A phenylalanine on a helix, with leucine, threonine and several charged residues nearby, marks this site on a DUF721 domain-containing protein from a Gammaproteobacteria bacterium. The binder is a 120-residue nanobody, numbered sequentially rather than by an antibody scheme. All structures are modelled, and every effect described comes from computational scoring of the interface, not from experiment.

Target: MKKISSFLPKHVINKQDLLTHINTQLNHILEDKLKTKVTITSIKDNILIVFCEDSSVATLMRFEKHRYLKLLNQNSRIKILDMKICI

Starting nanobody: QVQLQESGGGLVQAGGSLRLSCAASGSDFRYFYFGWYRQAPGKEREQVAGIRSDGTTYYADSVKGRFTISRDNDTVYLQMNSLKPEDTAVYYCAAFDYRLVGSGSALLYWGQGTQVTVSS

At the start, target Phe63 touches binder Tyr33, Tyr37, and Leu108. CDR2 faces target Glu31, His66 and Arg67, while CDR3 reaches toward target Lys33, Ser56 and Leu60. Mutations are always in the binder, and each variant is compared with the parent, the best design so far.

## Variant 1: CDR3 positions 96 and 105

Phe96Leu changes a ring resting on target Thr59 and Leu60, and Ser105Ile a residue that grazes target Ser55 and Ser56. Predicted affinity increases, and this becomes the parent. Leu96 keeps both contacts and adds target Phe63, whereas Ile105 has no steady partner. Binder Arg52 also gains a salt bridge to target Glu64. Leucine may fit the hydrophobic patch better, though neither mutation is tested alone.

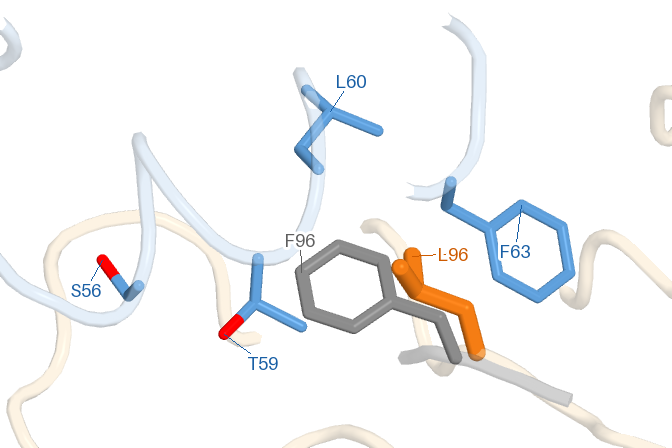
Phe96Leu beside target Thr59, Leu60 and Phe63, with the old side chain gray, the new one orange and target residues blue. The close-ups each come from a single predicted structure, whose polar contacts are dashed; the text goes by what most predictions agree on, which may be fewer bonds.

## Variant 2: CDR3 positions 98 and 100

Tyr98Phe comes with Leu100Ile. Tyr98 hydrogen-bonds to target Glu31 and the rest of the residue meets target Lys33 and Leu60, while Leu100 only brushes target Ser56. The pair is expected to reduce affinity sharply, and no reliable binding mode emerges. Losing the hydroxyl that can bond to the glutamate is one possible cause.

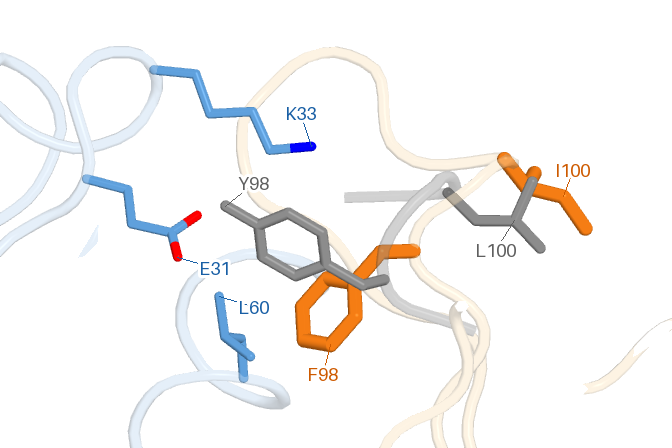
Tyr98Phe and Leu100Ile overlaid on the parent's pose, near target Glu31, Lys33 and Leu60.

## Variant 3: CDR2

Arg52Tyr, Tyr58Val and Tyr59Leu arrive together. Arg52 forms salt bridges with target Glu31 and Glu64, Tyr58 lies against target Glu64, His66 and Arg67, and Tyr59 skims His66. The variant badly underperforms in silico, with no dependable placement. Removing both a complementary charge and a broad ring probably costs too much.

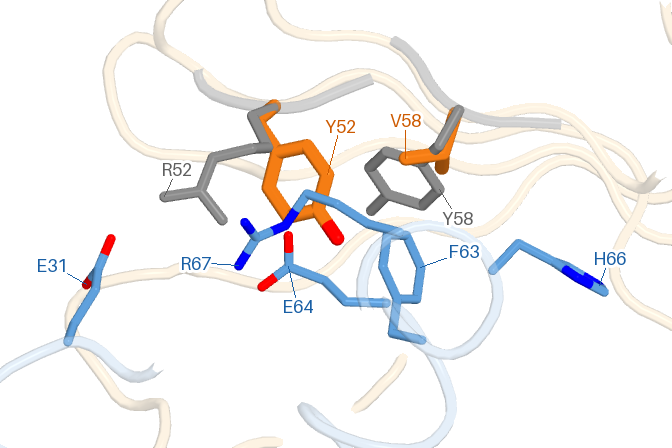
Arg52Tyr and Tyr58Val superimposed on the parent's pose, with target Glu31, Glu64, His66 and Arg67.

## Variant 4: CDR1 and CDR3

Phe34Tyr alters a marginal neighbour of target Phe63, Tyr98Glu the partner of target Glu31, and Val101Asp a side chain against target Lys33 and Leu60. The set is predicted to be very harmful, leaving the pose uncertain. Glu98 could repel target Glu31, and Asp101 would bring a charge against a hydrophobic leucine.

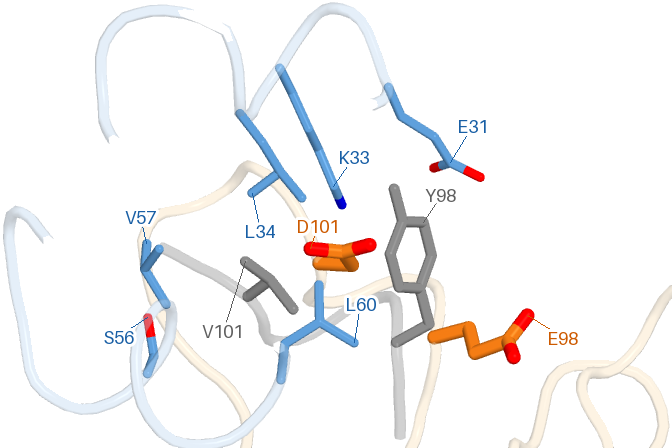
Val101Asp and Tyr98Glu placed on the parent's pose, near target Glu31, Lys33 and Leu60.

## Variant 5: CDR3 positions 94, 96 and 102

The mutations are Ala94Gly, Leu96Met and Gly102Asn. Ala94 hardly reaches target Phe63, Leu96 sits on target Thr59, Leu60 and Phe63, and the Gly102 backbone bonds to target Ser56. Predicted affinity decreases steeply, and the model cannot settle on a complex. Exchanging glycines may reshape the loop, but no single cause can be identified.

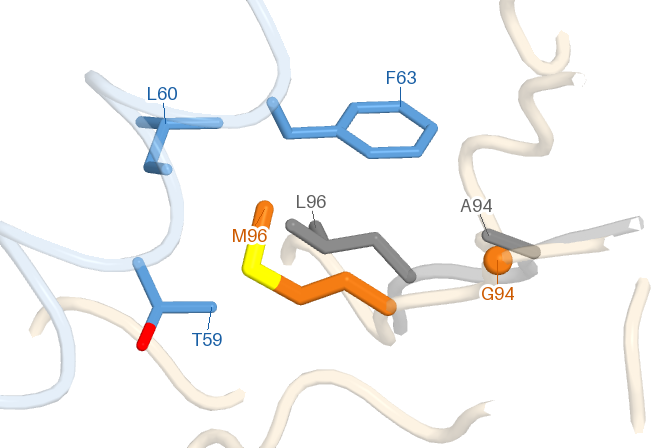
Leu96Met and Ala94Gly with target Thr59, Leu60 and Phe63.

## Variant 6: two CDR3 leucines

Leu96Ala shortens the side chain on the hydrophobic patch, and Leu107Arg replaces one touching target Ser56 and Thr59. This is predicted to destabilize the complex. Ala96 retains only target Phe63, Arg107 finds no lasting contact, and binder Gln47 loses its hydrogen bond to the Phe63 backbone. Alanine is probably too small to cover the patch, although arginine may share the blame.

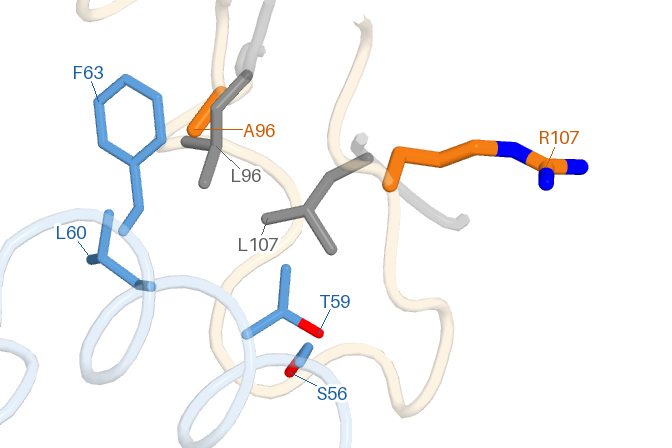
Leu96Ala and Leu107Arg near target Ser56, Thr59, Leu60 and Phe63.

## Variant 7: positions 34 and 58

Phe34Ile, at the fringe of target Phe63, accompanies Tyr58Asp, at the ring against target Glu64, His66 and Arg67. A large loss of affinity is predicted, without a trustworthy pose. Aspartate offers little packing surface and could repel target Glu64, while the change at binder position 34 might disturb the nanobody's own structure.

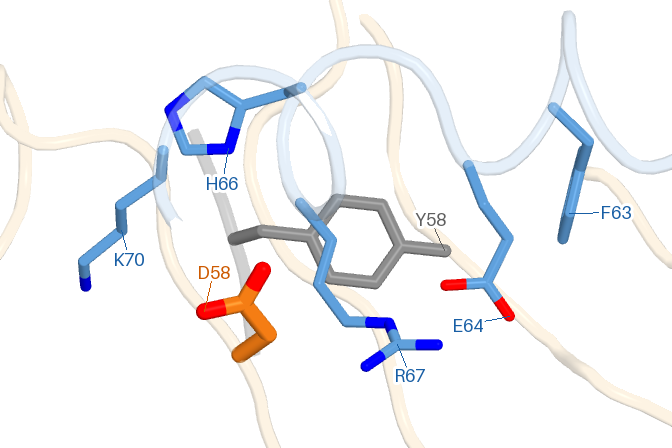
Tyr58Asp beside target Phe63, Glu64, His66 and Arg67.

## Variant 8: positions 33 and 107

Tyr33Phe removes a hydroxyl from the CDR1 ring on target Leu60, Phe63 and Glu64, and Leu107Val trims the side chain on target Ser56 and Thr59. The pair is predicted to be harmless, with no clear gain, so the parent stays. Phe33 keeps all three contacts and Val107 holds none steadily, suggesting that the leucine's packing is dispensable.

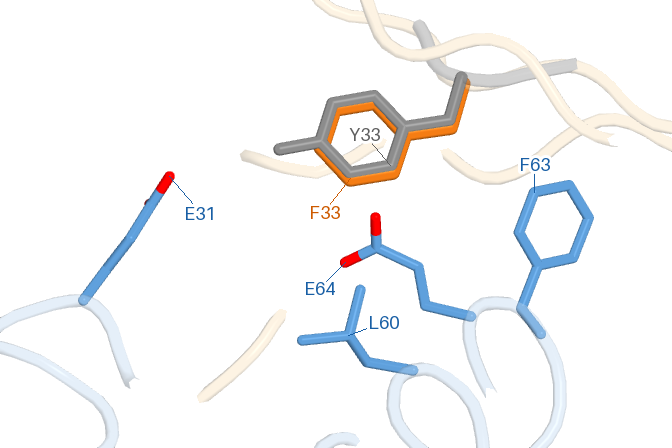
Tyr33Phe with target Leu60, Phe63 and Glu64.

## Variant 9: positions 58, 102 and 107

Tyr58Phe changes the ring on target Glu64, His66 and Arg67. With it come Gly102Ser and Leu107Thr, at two residues contacting target Ser56. The variant outperforms the parent in silico and replaces it.

Phe58 adds target Phe63 to its contacts. Ser102 leans on target Lys33 and bonds through its backbone to target Lys37, while Thr107 scarcely meets target Thr59. Binder Ala106 gains a backbone bond to target Ser56, and the salt bridge from binder Arg52 to target Glu31 disappears. Closer aromatic packing or a resettled CDR3 could explain the gain.

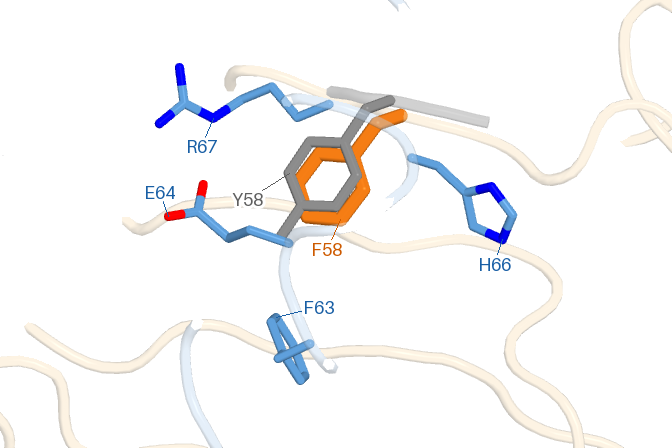
Tyr58Phe against target Phe63, Glu64, His66 and Arg67.

## Variant 10: position 58

Phe58Leu alone replaces the ring spanning target Phe63, Glu64, His66 and Arg67. It is expected to reduce affinity. Leu58 reaches only the last two, and binder Ala60 and Leu96 lose contact with target His66 and Phe63, respectively. Hydrophobicity alone seems insufficient here, and a flat ring probably covers the helix better.

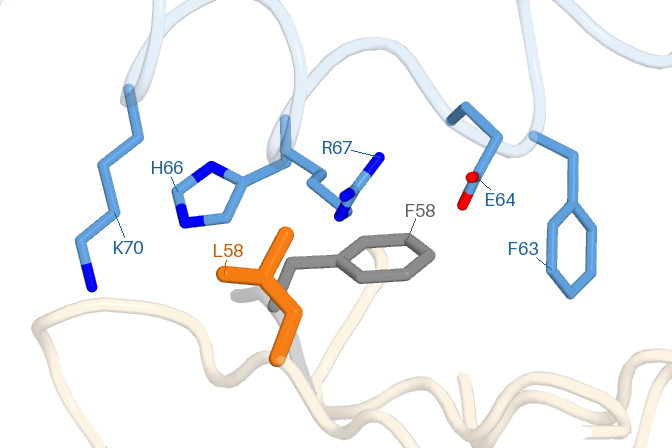
Phe58Leu near target Phe63, Glu64, His66 and Arg67.

## Variant 11: position 98

Tyr98His changes a residue that hydrogen-bonds to target Glu31 and presses on both it and target Leu60. This single mutation is predicted to stabilize the complex and is carried forward. His98 keeps the hydrogen bond and the Leu60 contact but no longer packs against the glutamate. A smaller hydrogen-bonding ring may fit more comfortably, though the contacts alone do not explain the gain.

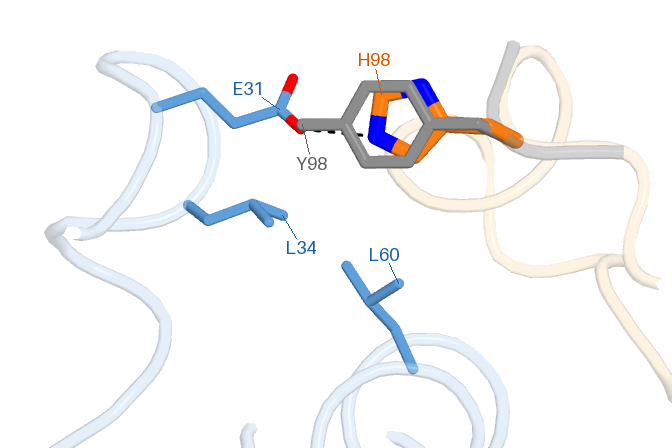
Tyr98His with target Glu31, Leu34 and Leu60.

## Variant 12: positions 33, 34 and 104

Tyr33Gly removes the ring on target Leu60, Phe63 and Glu64. Phe34Tyr alters a faint contact with target Phe63, and Gly104His a residue whose backbone bonds to target Ser56. Predicted affinity falls drastically, and no convincing pose remains. The missing ring probably leaves a gap, and histidine may crowd the CDR3 turn.

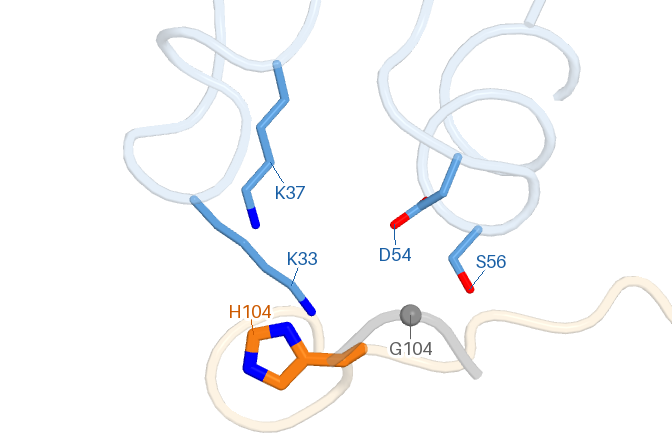
Gly104His near target Lys33, Lys37, Asp54 and Ser56.

## Variant 13: positions 58, 101 and 105

Phe58Ile joins Val101Ile and Ile105Thr. Phe58 spans the helix around target Glu64, Val101 touches target Val57 and Leu60, and the Ile105 backbone bonds to target Ser56. Together they are predicted to be strongly harmful.

Ile58 and Thr105 keep their predecessors' partners, and Ile101 trades target Val57 for Lys33. Elsewhere, binder Tyr37 and Leu96 lose target Phe63, and binder Tyr33 loses target Glu64. The new shapes may shift the nanobody enough to loosen its central packing.

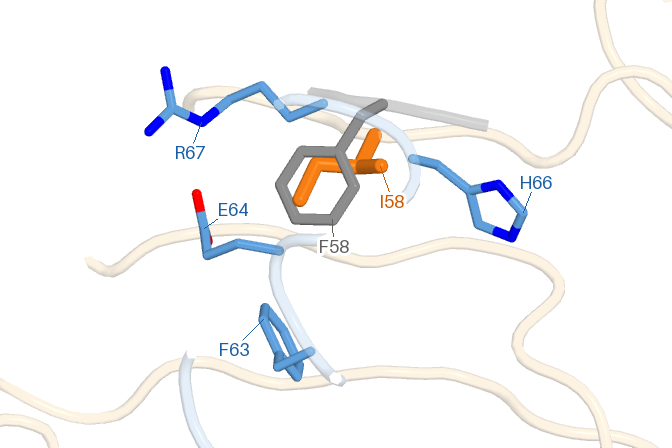
Phe58Ile beside target Phe63, Glu64, His66 and Arg67.

## Variant 14: position 33

Tyr33Phe now appears alone, at the ring on target Leu60, Phe63 and Glu64. Predicted affinity is essentially unchanged, and the parent is retained. Phe33 preserves those contacts, though binder Ser102 loses its bond to target Lys37. The hydroxyl appears to contribute little.

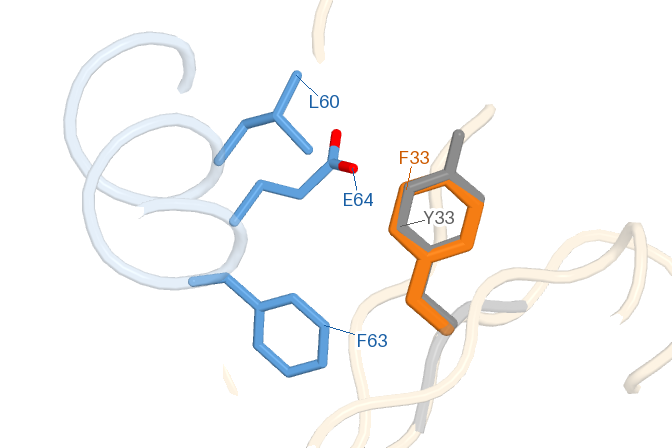
Tyr33Phe against target Leu60, Phe63 and Glu64.

## Variant 15: positions 58, 96 and 102

Phe58Tyr, Leu96Phe and Ser102Gly restore three starting residues. In the parent, Phe58 and Leu96 both touch target Phe63, and Ser102 meets target Lys33 and Lys37. The combination is expected to reduce affinity greatly.

Tyr58 holds only target His66 and Arg67, and binder Tyr37 loses target Phe63. Phe96 adds target Thr59, and binder Gly102 and Gly104 gain backbone hydrogen bonds. Those additions apparently cannot offset poorer packing along the helix.

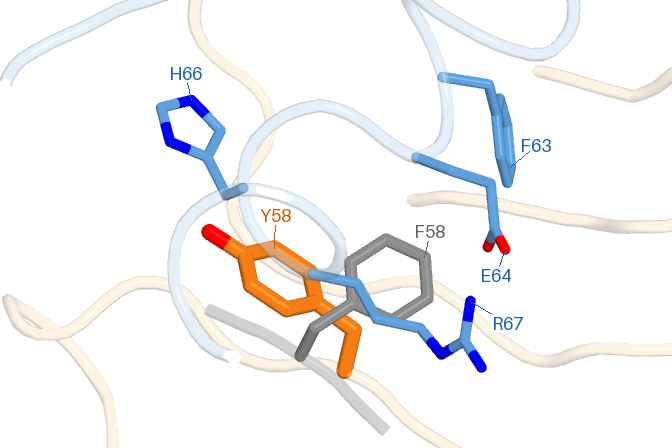
Phe58Tyr with target Phe63, Glu64, His66 and Arg67.

## Variant 16: positions 33 and 57

Tyr33Phe, again on target Leu60, Phe63 and Glu64, is paired with Thr57Pro, at a CDR2 residue with no steady target contact. The variant matches the parent in silico and is not adopted. Phe33 packs as before, and Pro57 likewise lacks a partner, which may be why it is tolerated.

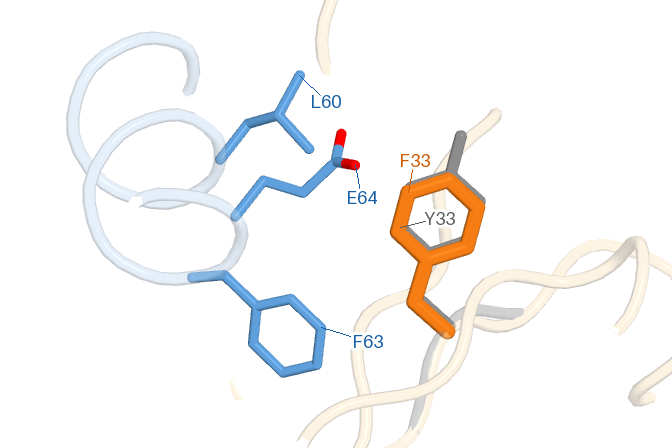
Tyr33Phe beside target Leu60, Phe63 and Glu64.

## What the target favors

The best design is variant 11, carrying Tyr58Phe, Phe96Leu, Tyr98His, Gly102Ser, Ser105Ile and Leu107Thr. Its modelled interface is confident, and its predicted affinity is far above that of the start.

Final nanobody: QVQLQESGGGLVQAGGSLRLSCAASGSDFRYFYFGWYRQAPGKEREQVAGIRSDGTTFYADSVKGRFTISRDNDTVYLQMNSLKPEDTAVYYCAALDHRLVSSGIATLYWGQGTQVTVSS

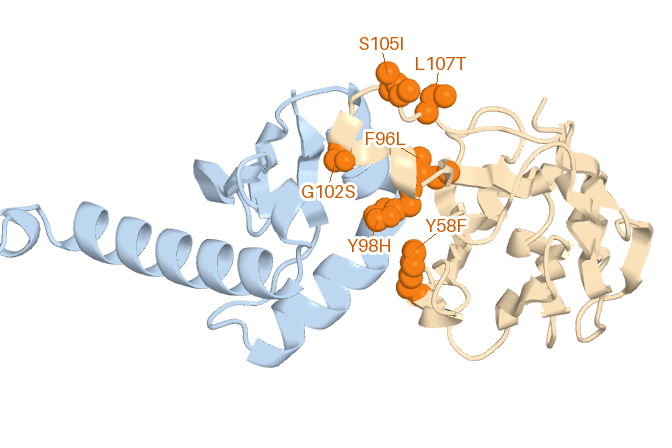
The final complex, with the target pale blue, the binder pale orange and side chains that differ from the start as orange spheres.

The predictions favor enclosing target Phe63 and neighbouring Leu60 with hydrophobic side chains. On the binder, that means tyrosine or phenylalanine at 33, phenylalanine at 58 and leucine at 96, supported by Tyr37, Val101 and Leu108. Around this core, they favor histidine at 98 for target Glu31, and the best design keeps Arg52 paired with target Glu64 and the CDR3 backbone bonded to target Ser56 and Lys37.

They disfavor non-aromatic residues at binder position 58, stripping the side chains at 33 or 96, and acids at 98 or 101. Every variant altering binder Phe34 also fares poorly in silico. Most of these warnings come from combined mutations, and only the preferences for Phe58 over leucine and His98 over tyrosine, and the tolerance of Phe33, rest on single changes.